Our target was a plastocyanin-like domain-containing protein from Streptosporangiaceae, possibly a single domain of it. The site was a patch of strands and loops mixing histidines, acidic residues and hydrophobic side chains.

The target sequence: MTPPPARIDVTRGQIVRIMVRSDATDVAHVHGYDKAAYLEPNKPGTIAFLADQSGLFAVETHISDLQLLQLAVH

The starting nanobody: EVQLVESGGGLVQAGGSLRLSCAASGSISGSSLMRWYRQAPGKQRELVASIVRNGIAAYVDSVKGRFTISRDNAENTLYLQMNSLKPEDTAVYYCWDRREDPEGAKYWGQGTQVTVSS

This is the structural model for those sequences.
């Protein structure tokens, strides 16, 4: 049984920074905003953007297929 | 709703190339993620490559450097350029599409056969 991903609440207009580490080559992606970062074992990826759209946005990796978190922008 | 139809498969000698196409019946501009999967006889379907709407792509290690995924949002088409083909690349190749909403509706194509002879 895998726990569900965390929901992280942010206020519209905030700058969001997401740091992702992986032990393998991958891509982390914020759906909707379509911001993405390449991941490598010794190079954590950072996704940064202005959260100017309200809604609920999935954050996932695309080779390991992990649901990392959901971003709720209010 | 999106319907996906793959084409471009066939029989090719090892070391050869093929270009697969996946035509969508609707706009793929709302597809935040598209993928190619493949399934060899008696094996589980496996991921081959992924591409984000903005063109950022990722590949499994077994195809990295040999395959290129691309998408043409104006033509509503996903591509897989396969070079330096090996017999172990023999499989049915499937197109896959995920919509941008958080629940993300997912759509599968019916597949196209790729056979690589030694």

Every structure and outcome here was computed, and nothing was measured in a lab. Numbering runs sequentially along each chain, not by an antibody scheme. Each step altered the working design, the best nanobody so far, and only improvements were carried forward.

We began in CDR1 with p.Leu33Ile, where leucine rested against the target's His62. The variant came out behind in the prediction. It could not be placed reliably on the target, so no contacts explained why.

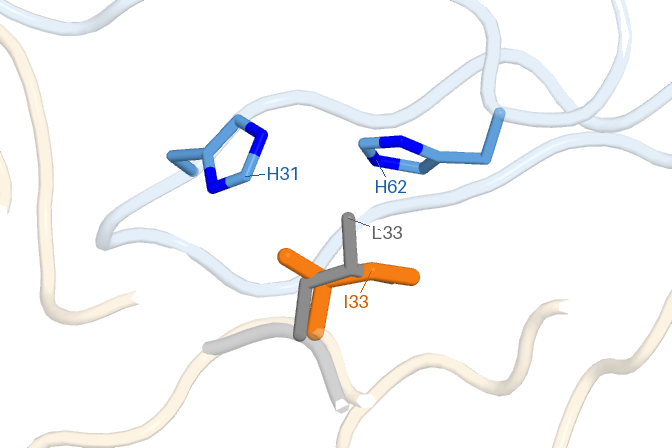
The p.Leu33Ile substitution, with the old side chain gray, the new one orange, and target His31 and His62 blue. Throughout, dashed lines are the polar contacts of just the one model drawn; the text goes by what most predictions agree on, which may be fewer bonds.

Next came p.Pro102Val in CDR3, where proline touched target Leu56. Predicted affinity was about the same. Valine met target Ala58 instead, and packing elsewhere shifted away from target His31, perhaps an even trade. Proline stayed.

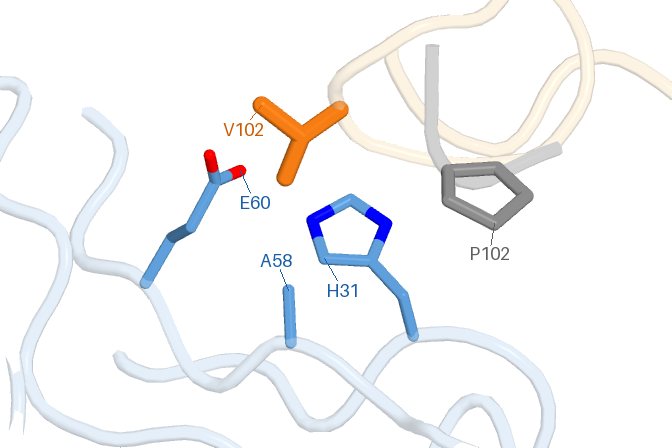
Here p.Pro102Val appears near target His31, Ala58 and Glu60, with the old binder laid onto the new pose.

In CDR2, p.Ser50Asp replaced a serine that only grazed target His62. The two designs came out level in silico. Aspartate lay against that histidine and hydrogen-bonded to it, without evident benefit, and serine remained.

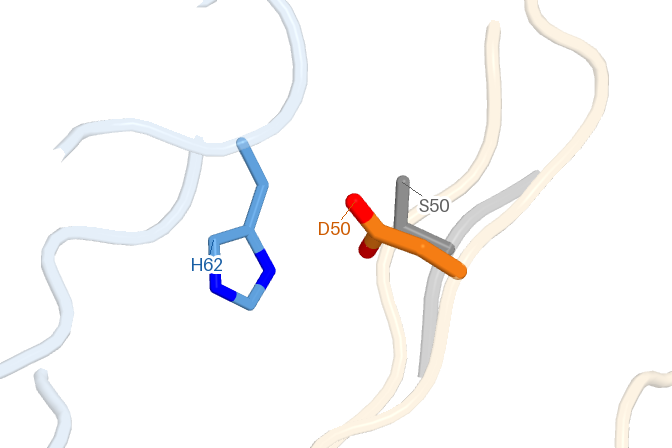
The p.Ser50Asp substitution beside target His62.

The pair p.Leu33Ser/p.Arg98Ile changed the leucine on target His62 and a CDR3 arginine that touched target His31 and formed a salt bridge with target Glu60. This was a poorer predicted binder, with no dependable pose. Lost packing or lost charge pairing could have been responsible.

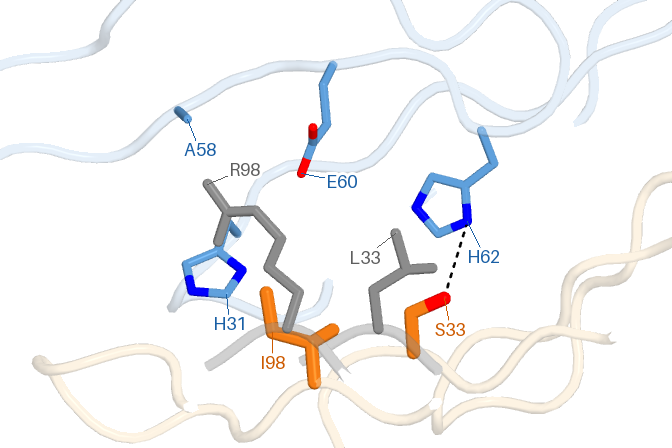
The pair p.Leu33Ser/p.Arg98Ile with target His31, Ala58, Glu60 and His62.

With p.Pro102Arg, we returned to the proline on target Leu56. The variant came out ahead in the prediction and became the working design. Arginine lay along target Glu60 and Gln67, forming a salt bridge with the first and a hydrogen bond with the second. Its length and positive charge probably suited this acidic area in a way valine could not.

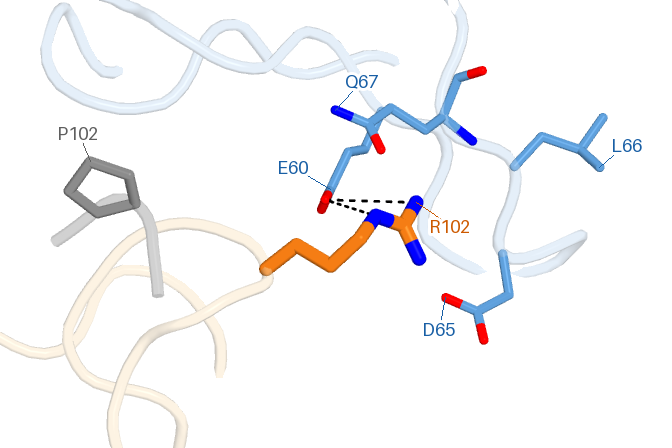
Here p.Pro102Arg appears with target Glu60, Asp65, Leu66 and Gln67, the old binder overlaid on the new pose.

Then p.Arg53Leu replaced a CDR2 arginine that leaned on target Asp34 in a salt bridge. Predicted affinity was far lower. Leucine scarcely reached the aspartate and had no charge to offer it, which likely explained the drop.

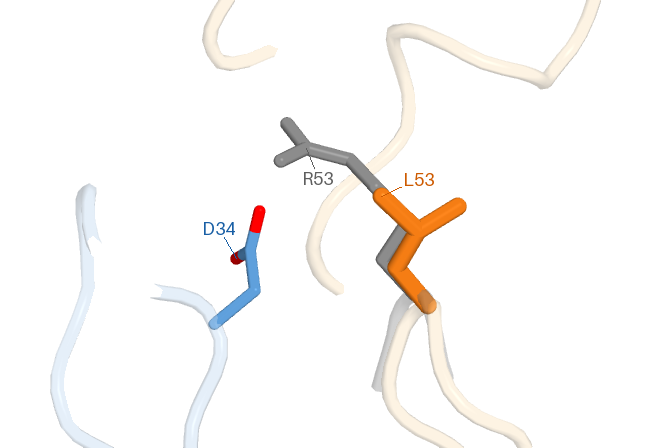
The p.Arg53Leu substitution beside target Asp34.

The step p.Leu33Thr revisited the leucine against target His62. It underperformed badly in silico. Threonine still touched the histidine, but binder Ser32 lost its hydrogen bond to target His31, and binder Arg35 lost its bonds to target His62 and Asp65. A polar group here may have unsettled its CDR1 neighbors.

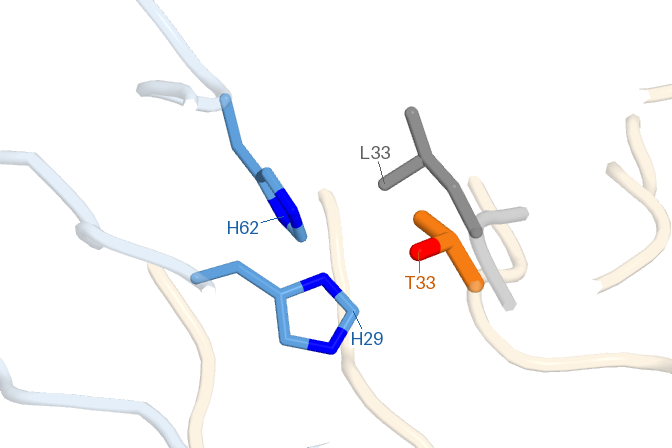
The p.Leu33Thr substitution near target His29 and His62.

In p.Leu33Val/p.Ile56Val, that same leucine changed along with a CDR2 isoleucine lying across target Val27, Ala36 and Tyr38. The result was a better predicted binder, and both substitutions were kept. The valines preserved those contacts, while binder Val52 reached target His62 and the backbone of binder Tyr59 bonded to target Thr25, though some other hydrogen bonds disappeared. Smaller hydrophobic side chains may have let the surfaces settle together, but neither could be credited alone.

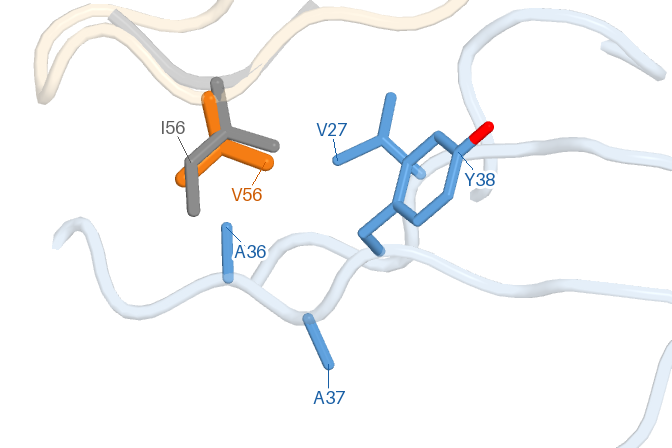
The p.Ile56Val substitution with target Val27, Ala36, Ala37 and Tyr38.

Within CDR2, p.Val52Ala/p.Val56Met changed one valine touching target Val27, His29 and His62, and another touching target Val27, Ala36 and Tyr38. The pair fell far behind in the prediction. No trustworthy pose emerged, and this step alone could not separate the two effects.

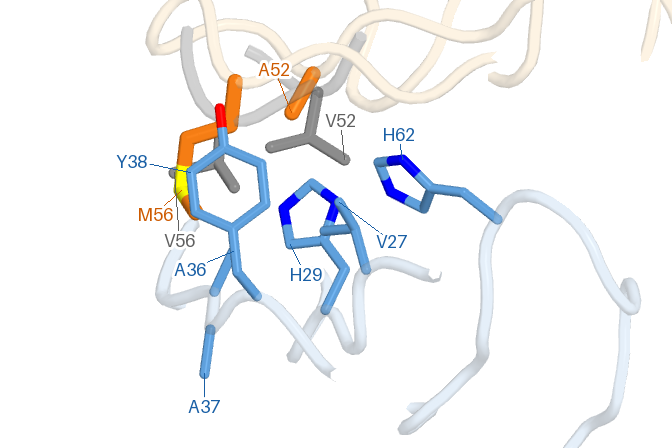
The pair p.Val52Ala/p.Val56Met among target Val27, His29, Ala36, Tyr38 and His62.

Next, p.Val56Trp replaced the valine on that patch of target Val27, Ala36 and Tyr38. It made a much poorer predicted binder. The pose shifted, with tryptophan against target Thr25, Tyr38 and Leu39, and binder Leu47 parted from target Ile63. The ring was probably too bulky for the original seat.

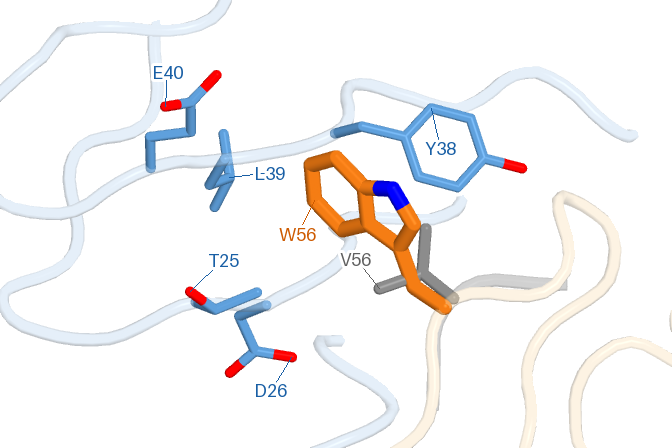
Here p.Val56Trp appears near target Thr25, Tyr38 and Leu39, the old binder overlaid on the new pose.

On its own, p.Val52Ala trimmed the valine contacting target Val27, His29 and His62. Predicted affinity was much lower, and the nanobody had no reliable placement. This substitution was therefore enough to do severe damage, presumably because alanine was too small to fill the space.

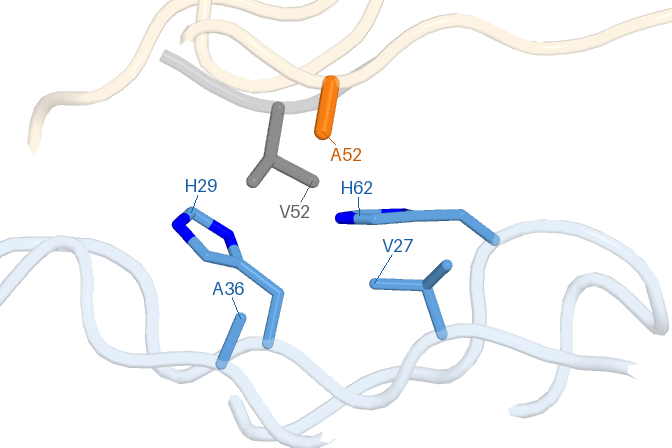
The p.Val52Ala substitution with target Val27, His29, Ala36 and His62.

Nearby, p.Ala57Asn changed a CDR2 alanine that just brushed target Tyr38. It came out far behind in the prediction. Asparagine made little contact itself, while binder Ala58 left target Asp26 and Tyr38, and binder Tyr59 lost its backbone bond. The harm seemed to be indirect.

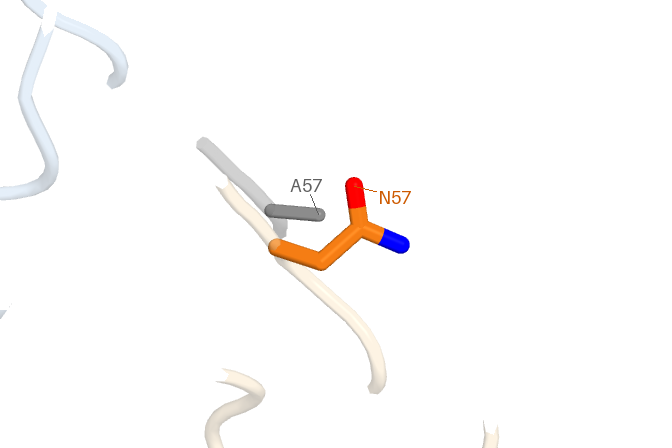
The p.Ala57Asn substitution, with no target residue close enough to draw.

The reversion p.Arg102Pro removed an arginine that by now touched target Glu60, Leu66 and Gln67 and formed salt bridges with target Glu60 and Asp65. Predicted affinity hardly moved, and arginine stayed. Proline returned to target Leu56, while binder Ser32 and Asn54 gained contacts with target His31 and Asp34, respectively. These may have compensated, suggesting that arginine's advantage depended on the surrounding design.

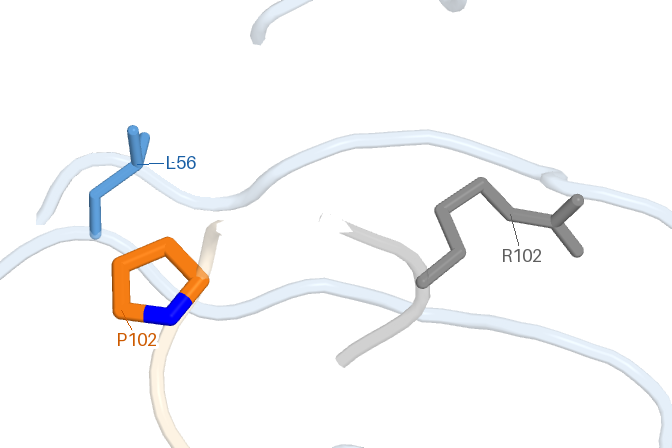
Here p.Arg102Pro appears beside target Leu56, the old binder overlaid on the new pose.

With p.Tyr59His/p.Arg98Tyr, we changed the CDR2 tyrosine whose backbone bonded to target Thr25 and the arginine paired with target Glu60. The combination underperformed in silico. Histidine only skimmed the target, and the new tyrosine rested on target His31. Losing the salt bridge was a plausible cause, though it was not isolated.

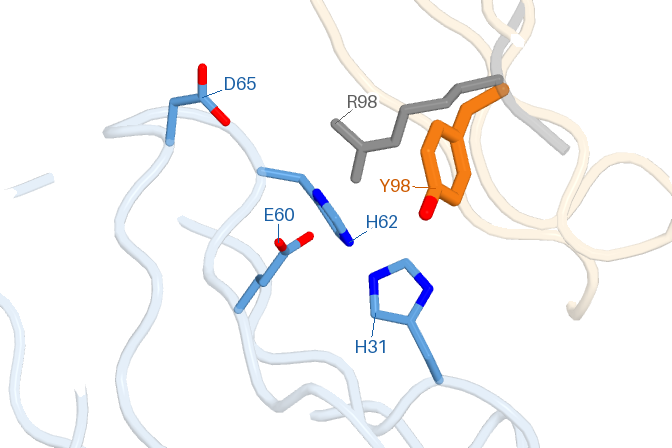
The p.Arg98Tyr substitution with target His31, Glu60, His62 and Asp65.

Then p.Tyr59Thr changed only the tyrosine bonded to target Thr25. It outperformed the working design in silico and took its place. Threonine made just glancing contact with target Thr25 and Ile63, but the binder's framework Lys64 now hydrogen-bonded to that Thr25. The smaller side chain may have allowed this rearrangement.

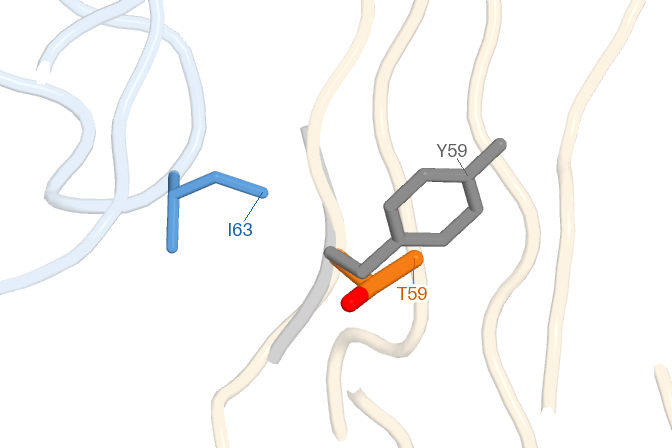
The p.Tyr59Thr substitution beside target Ile63.

The pair p.Val33Ser/p.Ala57Trp replaced the valine on target His62 and the alanine at the fringe of target Val27 and Tyr38. Predicted affinity was far lower. Serine still met the histidine and tryptophan remained peripheral, but binder Ser32 and Asp101 lost interactions with target His31. Polarity at 33, bulk at 57, or both could have contributed.

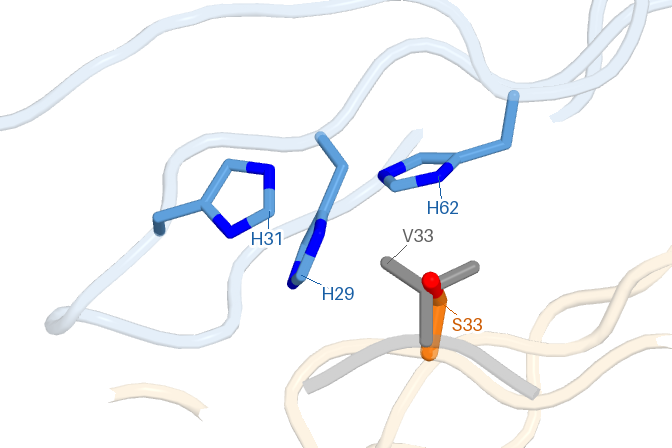
The p.Val33Ser substitution near target His29, His31 and His62.

The substitution p.Ser50Asp came up again, with serine now nestled against target His62 and hydrogen-bonded to its backbone. This time it was a far poorer predicted binder. Aspartate still bonded to the histidine, but binder Val52 lost touch with that residue, and binder Arg35 lost its salt bridge to target Asp65. A charge tolerated earlier apparently disrupted this closer arrangement.

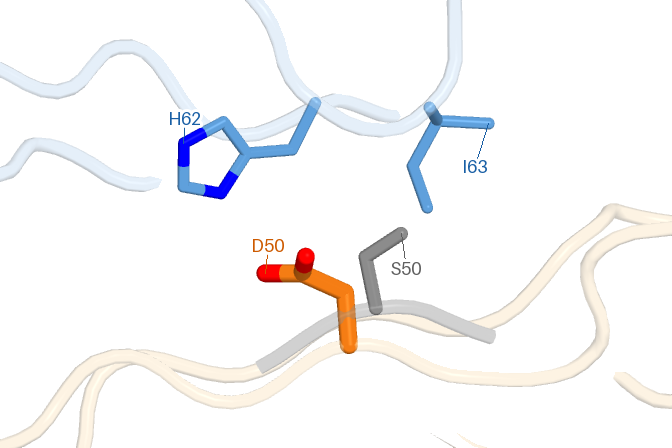
The p.Ser50Asp substitution with target His62 and Ile63.

The best design overall carried p.Leu33Val/p.Ile56Val/p.Tyr59Thr/p.Pro102Arg. It came out far ahead of the start in the prediction, with a confidently modelled interface.

Its sequence: EVQLVESGGGLVQAGGSLRLSCAASGSISGSSVMRWYRQAPGKQRELVASIVRNGVAATVDSVKGRFTISRDNAENTLYLQMNSLKPEDTAVYYCWDRREDREGAKYWGQGTQVTVSS

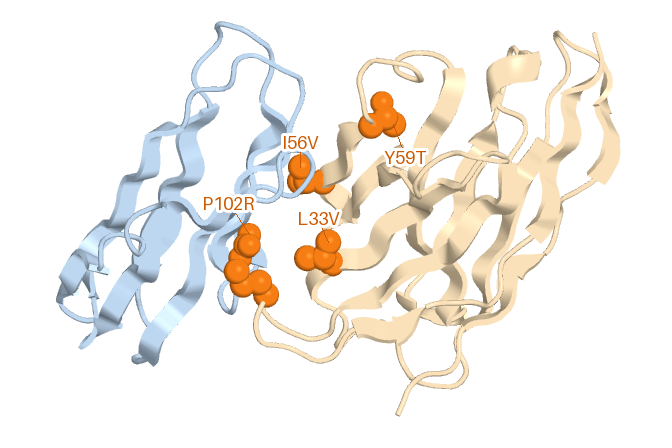
The whole final complex, with the target pale blue, the binder pale orange, and side chains that differ from the start as orange spheres.

So what did this target want from a binder? The predictions favored compact hydrophobic side chains: valine at 33 against target His62, at 52 against target His29 and His62, and at 56 across target Val27, Ala36 and Tyr38. They also favored small, uncharged residues nearby, namely binder Ser50, Ala57 and Thr59.

Around these, they favored arginines facing the target's acids, with binder Arg53 at Asp34, Arg35 at Asp65, and Arg98 and Arg102 at Glu60. The evidence was strongest for Arg53, while the benefit of Arg102 depended on context. They argued against isoleucine or polar residues at binder position 33, shrinking 52, losing the charge at 53, tryptophan at 56, enlarging 57, and aspartate at 50 once that position sat against the target.